Minibinder substitutions against a Rad60/SUMO-like domain

The target is a Rad60/SUMO-like domain-containing protein from Sphaerosporella brunnea.

Target sequence: MPAAGQDVKPKLASQEDKVNVFLRAQNHGELVYKVKSSAPFQKVINAFCKSKGLNPQTARFLSDRGVRLTGSQSIDELDLDIEEDENGEPTIYIDVMHEQTGGGAVVDV

Starting binder sequence: HVIVRIYIKPVGPGEYDIIIEYNGKIWYVYVDKDGDFLLNYPLDASKEERKEVYRIADRIVRELKARQ

Predicted complex (target, then binder):
Amino acid sequence: MPAAGQDVKPKLASQEDKVNVFLRAQNHGELVYKVKSSAPFQKVINAFCKSKGLNPQTARFLSDRGVRLTGSQSIDELDLDIEEDENGEPTIYIDVMHEQTGGGAVVDV
Amino acid sequence: HVIVRIYIKPVGPGEYDIIIEYNGKIWYVYVDKDGDFLLNYPLDASKEERKEVYRIADRIVRELKARQ
Repeated sequence: MPAAGQDVKPKLASQEDKVNVFLRAQNHGELVYKVKSSAPFQKVINAFCKSKGLNPQTARFLSDRGVRLTGSQSIDELDLDIEEDENGEPTIYIDVMHEQTGGGAVVDV
Repeated sequence: HVIVRIYIKPVGPGEYDIIIEYNGKIWYVYVDKDGDFLLNYPLDASKEERKEVYRIADRIVRELKARQ
């Protein structure tokens, strides 16, 4: 029976599947969003920044391996390990850091 | 019976910020112009609470889009 091997691990099998996006922000605490896996990651970025009063340009989103994530990919395209949370729900974990780049040296005036 | 209170704020064309009070907890729903939504849930919410509030949010969003 093929279903037994297919339902052992958390997977994003279709665009209607939901996933928890667990954000760990050093200075802003932890937030979690339940969202369709086909949604653009930008939607999560926008919601988080709105809730924390942040400009999306000031935040950097990193995978658990330190790879920078961009909002243009759908959540299921981020190539992140999917883990189960304590309720058995599929969850991805993303670190949020303050963006230190910007390139501009406006403060040197 | 669980008391449910729903507050809907239009924030742009086809966009809504929704607050759901459910089981003594506050849940935030962000609806975009494409009809998708995100549910921010309390970290101490149970699996059953998450499922029920998601169902409520999904129904509200479908009703909002049907009025357009």

All structures and binding outcomes here are computed predictions, not assay measurements.

With L39F, the starting design is predicted to bind about as well as before. Leu39, on the binder's fourth strand, makes a backbone hydrogen bond with target Lys34. Phe39 bonds with target Val32 instead, in a different pose, suggesting that the strands can pair in more than one way. The starting design remains the parent sequence, which changes only when a design improves on it.

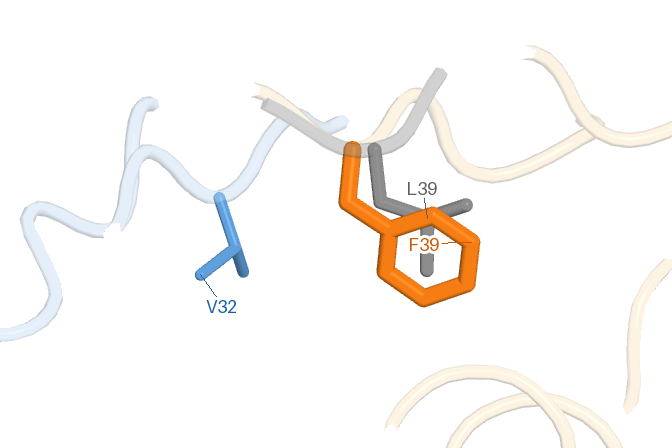
L39F near target Val32, with the old binder laid onto the new pose, the old side chain gray, the new one orange and target residues blue. These views use one predicted model apiece and draw its polar contacts as dashes; the discussion ignores those that don't recur across predictions.

Grafting L39W+N40L+L43H onto the parent sequence greatly loosens its predicted grip. The pose changes, with Trp39 pairing with target Val32. Leu40 lies against target Leu31, giving up Asn40's hydrogen bond to the Val32 backbone and its contact with Tyr33. In the following loop, His43 loses Leu43's hydrophobic contacts with target Phe22 and Val32. Any of these could contribute.

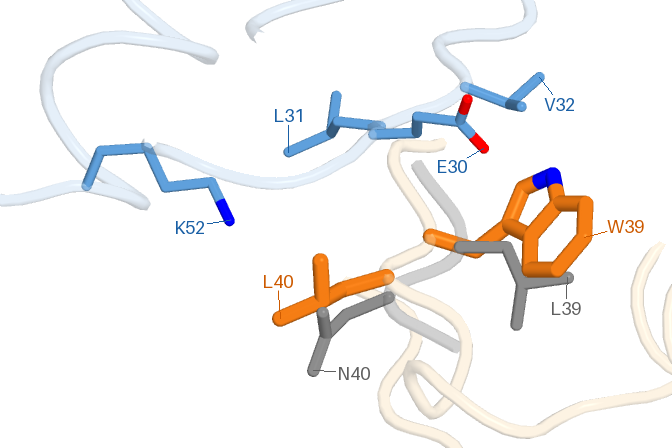
L39W and N40L near target Leu31 and Val32, with the old binder laid onto the new pose.

V11L+R50Q produces a loss in predicted binding. Binder position 11 only grazes target Lys50 with either side chain. On the binder's helix, Arg50 forms salt bridges with target Asp85 and Glu89, whereas neutral Gln50 hydrogen-bonds to Lys34. The missing charge is a plausible cause, though binder Tyr30 also leaves target Tyr33 and Ala47.

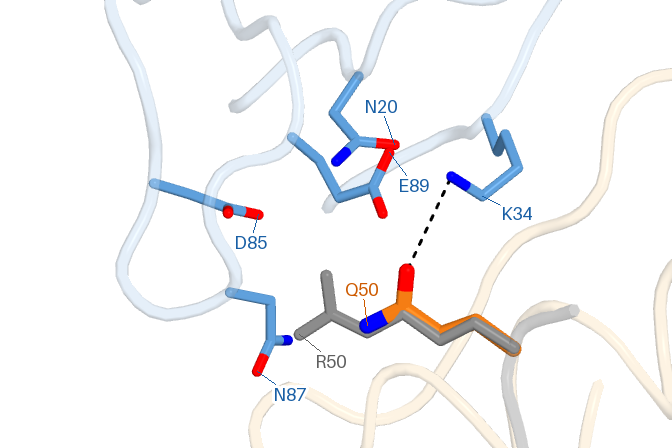
R50Q with target Lys34, Asp85 and Glu89.

For I19V+N40E+V61A, predicted binding improves. Binder positions 19 and 61 make no lasting target contact before or after. The longer Glu40 trades Asn40's bond to the target Val32 backbone for hydrogen bonds with Tyr33 and Ser51, and rests against Leu31 and Tyr33. Binder Tyr30 also gains a bond to Ser51 while leaving Tyr33. Glu40's reach may help, but its effect is not isolated. This design becomes the parent sequence.

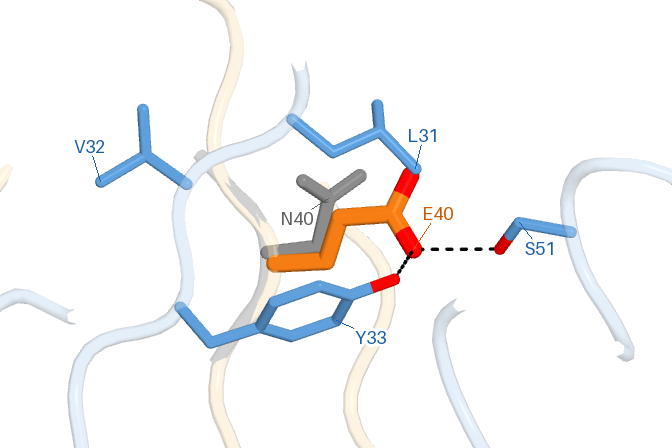
N40E with target Leu31, Val32, Tyr33 and Ser51.

D32M+F37Y+R50L likely makes a much poorer binder. On the binder's third strand, Met32 still touches target Lys43 but cannot form Asp32's salt bridge. Leu50 loses Arg50's bridges to target Asp85 and Glu89. Tyr37 adds a hydrogen bond to target Lys18, which probably cannot offset losing charge pairing at both sites.

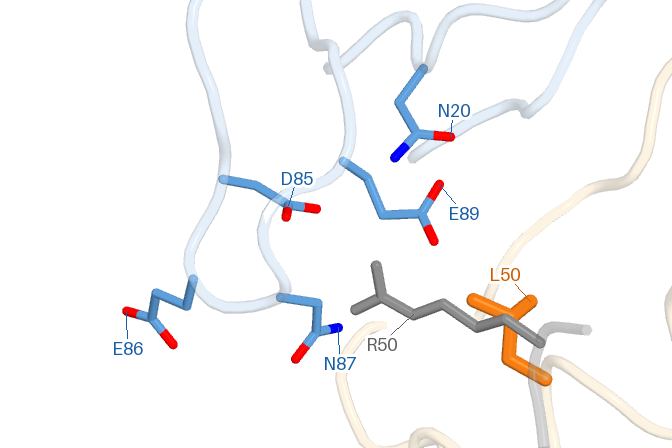
R50L with target Asp85, Asn87 and Glu89.

A45S leaves the modelled grip essentially unchanged. Binder Ala45, in a loop, only brushes target Asn87, and Ser45 finds no stable partner. Binder Arg50 loses its bridge to target Glu89 but keeps Asp85, which may be enough.

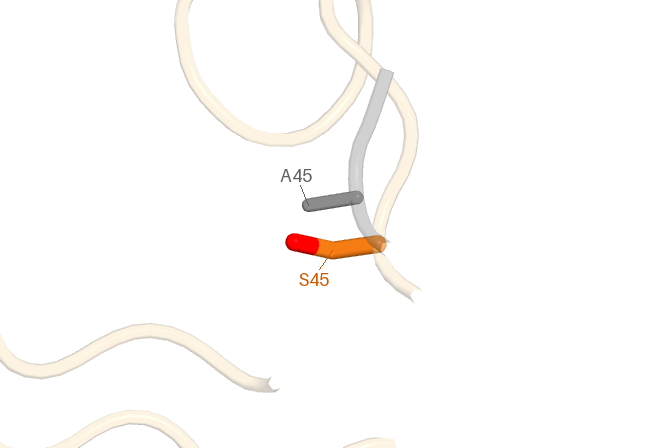
A45S, with no target residue close enough to draw.

Introduced into the current parent sequence, L39F produces no net change in predicted binding. The pose changes again, moving the backbone bond from target Lys34 to Val32. The new ring also contacts Val32, with no apparent advantage.

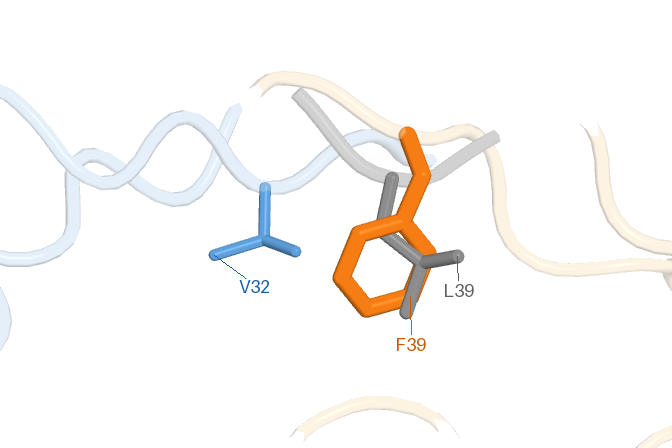
L39F near target Val32, with the old binder laid onto the new pose.

With L39Y+E40D+Y54D, predicted binding is greatly weakened. The pose shifts, and Tyr39 pairs with target Val32. The shorter Asp40 bridges to target Lys52 in place of bonding to Tyr33 and Ser51. On the binder's helix, Asp54 replaces a ring lying against target Lys18 and Lys34. It forms a salt bridge with Lys34 but sits near the like-charged Glu89, so repulsion and lost packing may both contribute.

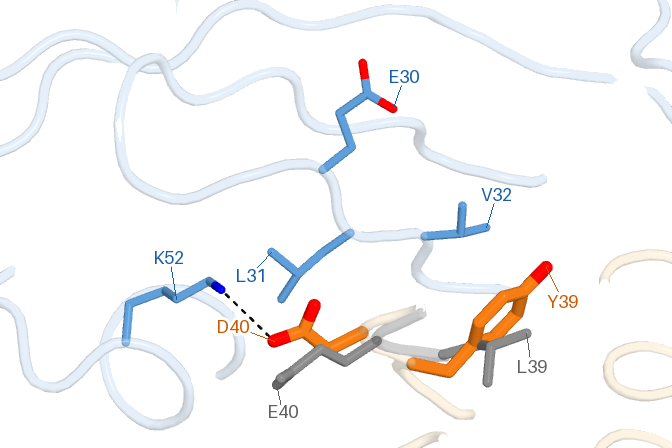
E40D and L39Y near target Leu31, Val32 and Lys52, with the old binder laid onto the new pose.

E40Q+L43M likely gives a poorer binder than the parent sequence. Gln40 keeps the hydrogen bond to target Tyr33 but not Ser51, and binder Tyr30 leaves target Ala47 and Ser51. Met43 extends Leu43's contact with target Phe22 to Glu30 and Val32. Touching more of the target does not ensure a gain, and neither substitution can be singled out.

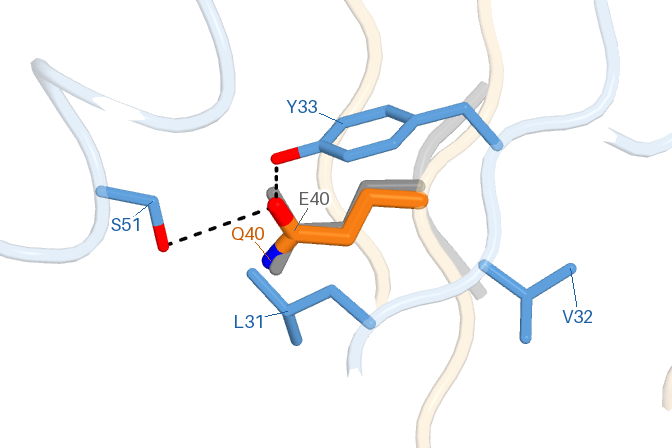
E40Q with target Leu31, Tyr33 and Ser51.

L38I loosens the predicted grip. On the binder's fourth strand, both side chains sit against target Tyr33, Val35, Lys43 and Val44, although binder Tyr30 loses its bond to Ser51. Isoleucine branches closer to the backbone and may fit this largely hydrophobic site less well.

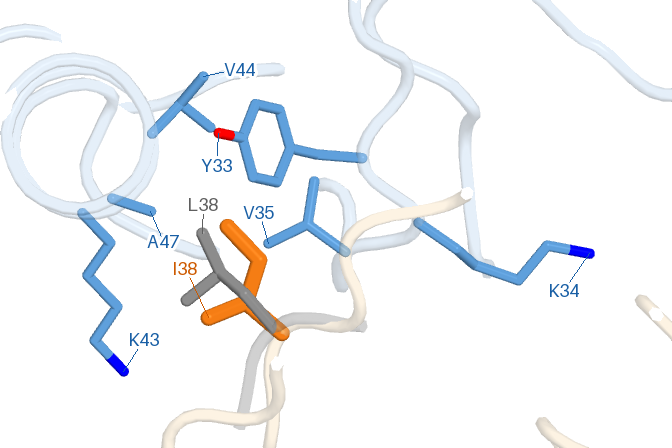
L38I with target Tyr33, Val35, Lys43 and Val44.

G12S+Q68N produces no real change in computed binding. Neither position, on the binder's first strand and at its C-terminus, holds a target contact before or after.

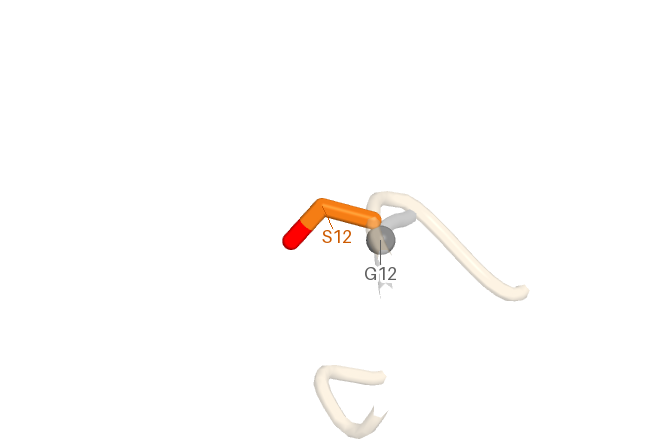
G12S, with no target residue close enough to draw.

For E40R, predicted binding stays level with the parent sequence. Arg40 still lies against target Leu31 and Tyr33, but the hydrogen bonds to Tyr33 and Ser51 disappear, as do binder Tyr30's contacts with Ala47 and Ser51. Since the charge can be reversed, packing by a long polar side chain may matter more here than those bonds.

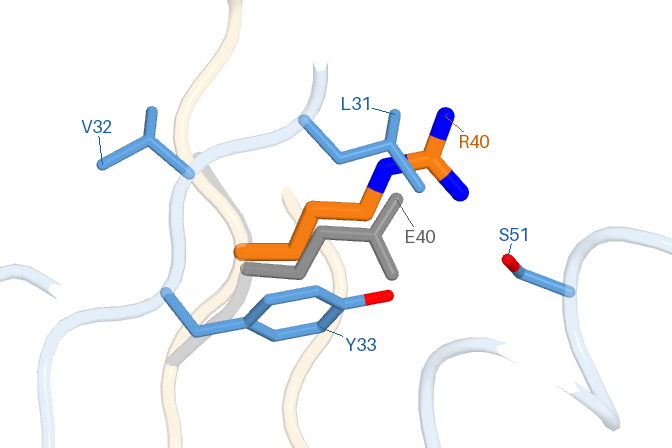
E40R with target Leu31, Tyr33 and Ser51.

Y30V+L38E+E40L likely makes a far poorer binder. The complex cannot be modelled reliably, so new contacts are unknown. Val30 and Leu40 cannot make their predecessors' side-chain hydrogen bonds, and Glu38 puts a charge where leucine meets target Tyr33, Val35 and Val44. Burying that charge would probably be costly.

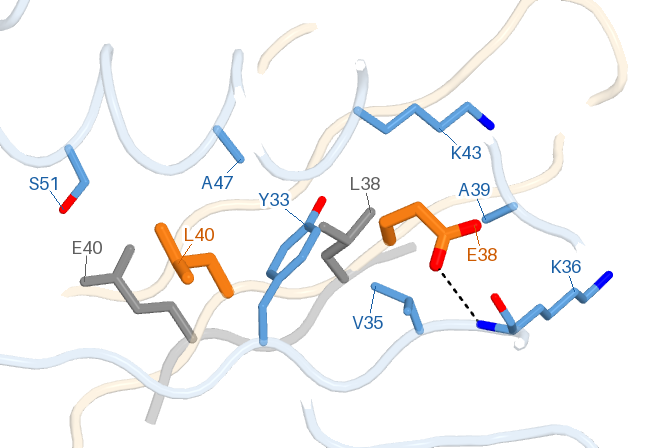
L38E and E40L with target Tyr33, Val35, Lys43 and Ser51.

Grafting L43P onto the parent sequence improves its predicted grip. Pro43 keeps the contact with target Phe22 and adds Glu30. Binder Leu38 gains target Ala47, while binder Tyr30 leaves Ala47 and Ser51, so those Tyr30 contacts appear dispensable. Proline restricts the backbone and may hold the loop in a favorable shape. This design becomes the parent sequence.

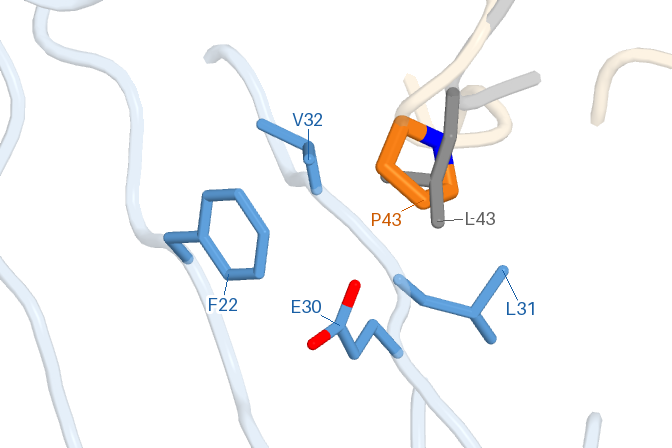
L43P with target Phe22 and Glu30.

D32V+P43V produces a large loss in predicted binding. Binder Val32 touches target Lys43 but lacks the salt bridge, as Met32 does. Val43 keeps target Glu30 and loses Phe22, and target Ala47 passes from binder Leu38 back to Tyr30. The lost charge and a more flexible loop are both plausible causes.

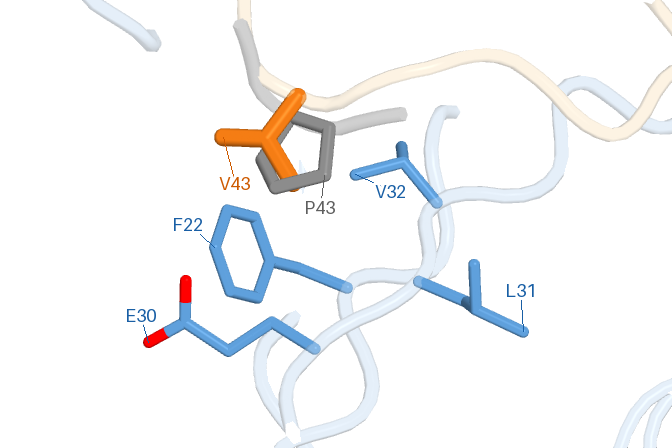
P43V with target Phe22 and Glu30.

With F37M, predicted binding is weakened. Phe37, on the binder's fourth strand, only skims target Lys18, Lys34 and Val35, and Met37 is similarly marginal against Lys34, Val35 and Lys36. These light contacts do not explain the loss.

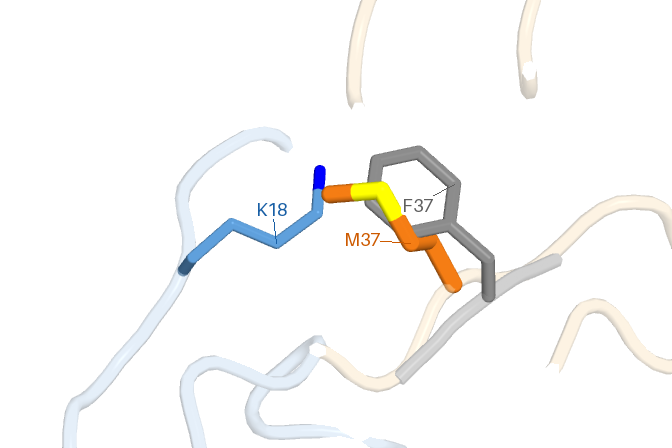
F37M with target Lys18.

Y41M+K51R likely makes a better binder than the parent sequence. On the fourth strand, Met41 gives up Tyr41's hydrogen bond to target Asn20, keeps the backbone bond and packing with Val32, and adds contact with Lys34. Flexible methionine may settle well along that lysine's hydrocarbon stem. Binder position 51 has no persistent target contact either way, though an indirect effect is possible. Both substitutions enter the parent sequence.

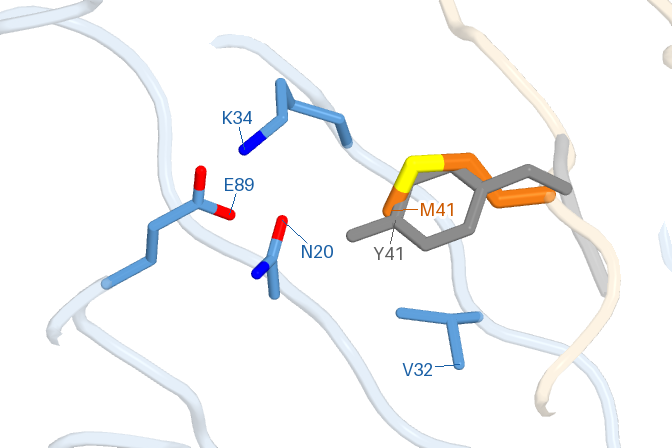
Y41M with target Asn20, Val32 and Lys34.

L38I+E40L+Y54S greatly loosens the predicted grip. Ile38 loses contact with target Lys43, and Leu40 stays against target Leu31 and Tyr33 without hydrogen bonds. Small Ser54 scarcely reaches target Lys34, whereas Tyr54 covers Gln15, Lys18 and Lys34 and hydrogen-bonds to Lys18. L38I is unfavorable alone in an earlier design, and losing the ring probably adds to the cost.

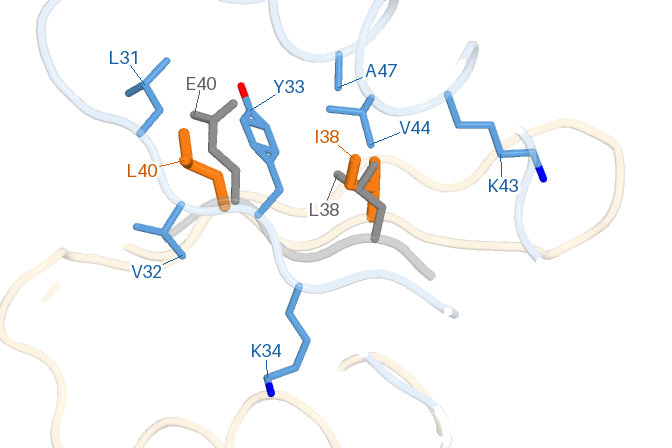
L38I and E40L with target Leu31, Tyr33, Lys43 and Val44.

The best design carries I19V+N40E+Y41M+L43P+K51R+V61A. It has a confidently modelled interface and is predicted to bind far better than the starting design.

Final binder sequence: HVIVRIYIKPVGPGEYDIVIEYNGKIWYVYVDKDGDFLLEMPPDASKEERREVYRIADRIARELKARQ

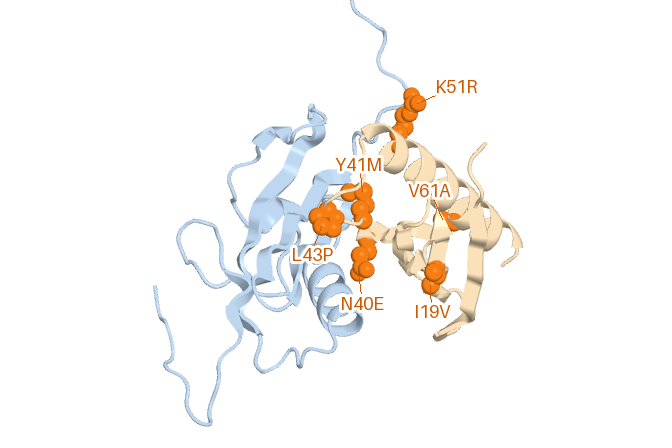
The final complex, with the target pale blue, the binder pale orange and side chains that differ from the start as orange spheres.

The predictions favor a binder strand that pairs with target Val32 and Lys34, here through the backbones of Met41 and Leu39. Along it, they favor leucine at 38 against target Tyr33, Val35 and Val44, phenylalanine at 37, and long, charged glutamate or arginine at 40 over target Leu31 and Tyr33. Proline suits the loop at 43, near target Glu30. With less certainty, since the substitutions come in groups, they favor methionine at 41 and tyrosine at 54 against target Lys18 and Lys34. Opposite charges flank this core, with binder Asp17, Asp32 and Asp36 meeting target Lys50, Lys43 and Lys36, and binder Arg50 meeting target Asp85.

The predictions argue against isoleucine at binder position 38 and methionine at 37. Every design that removes the charge at 32 or 50, the ring at 54, or places leucine at 40 also fares worse, though always alongside other substitutions. Aromatic residues at 39 accompany a changed pose with no predicted gain.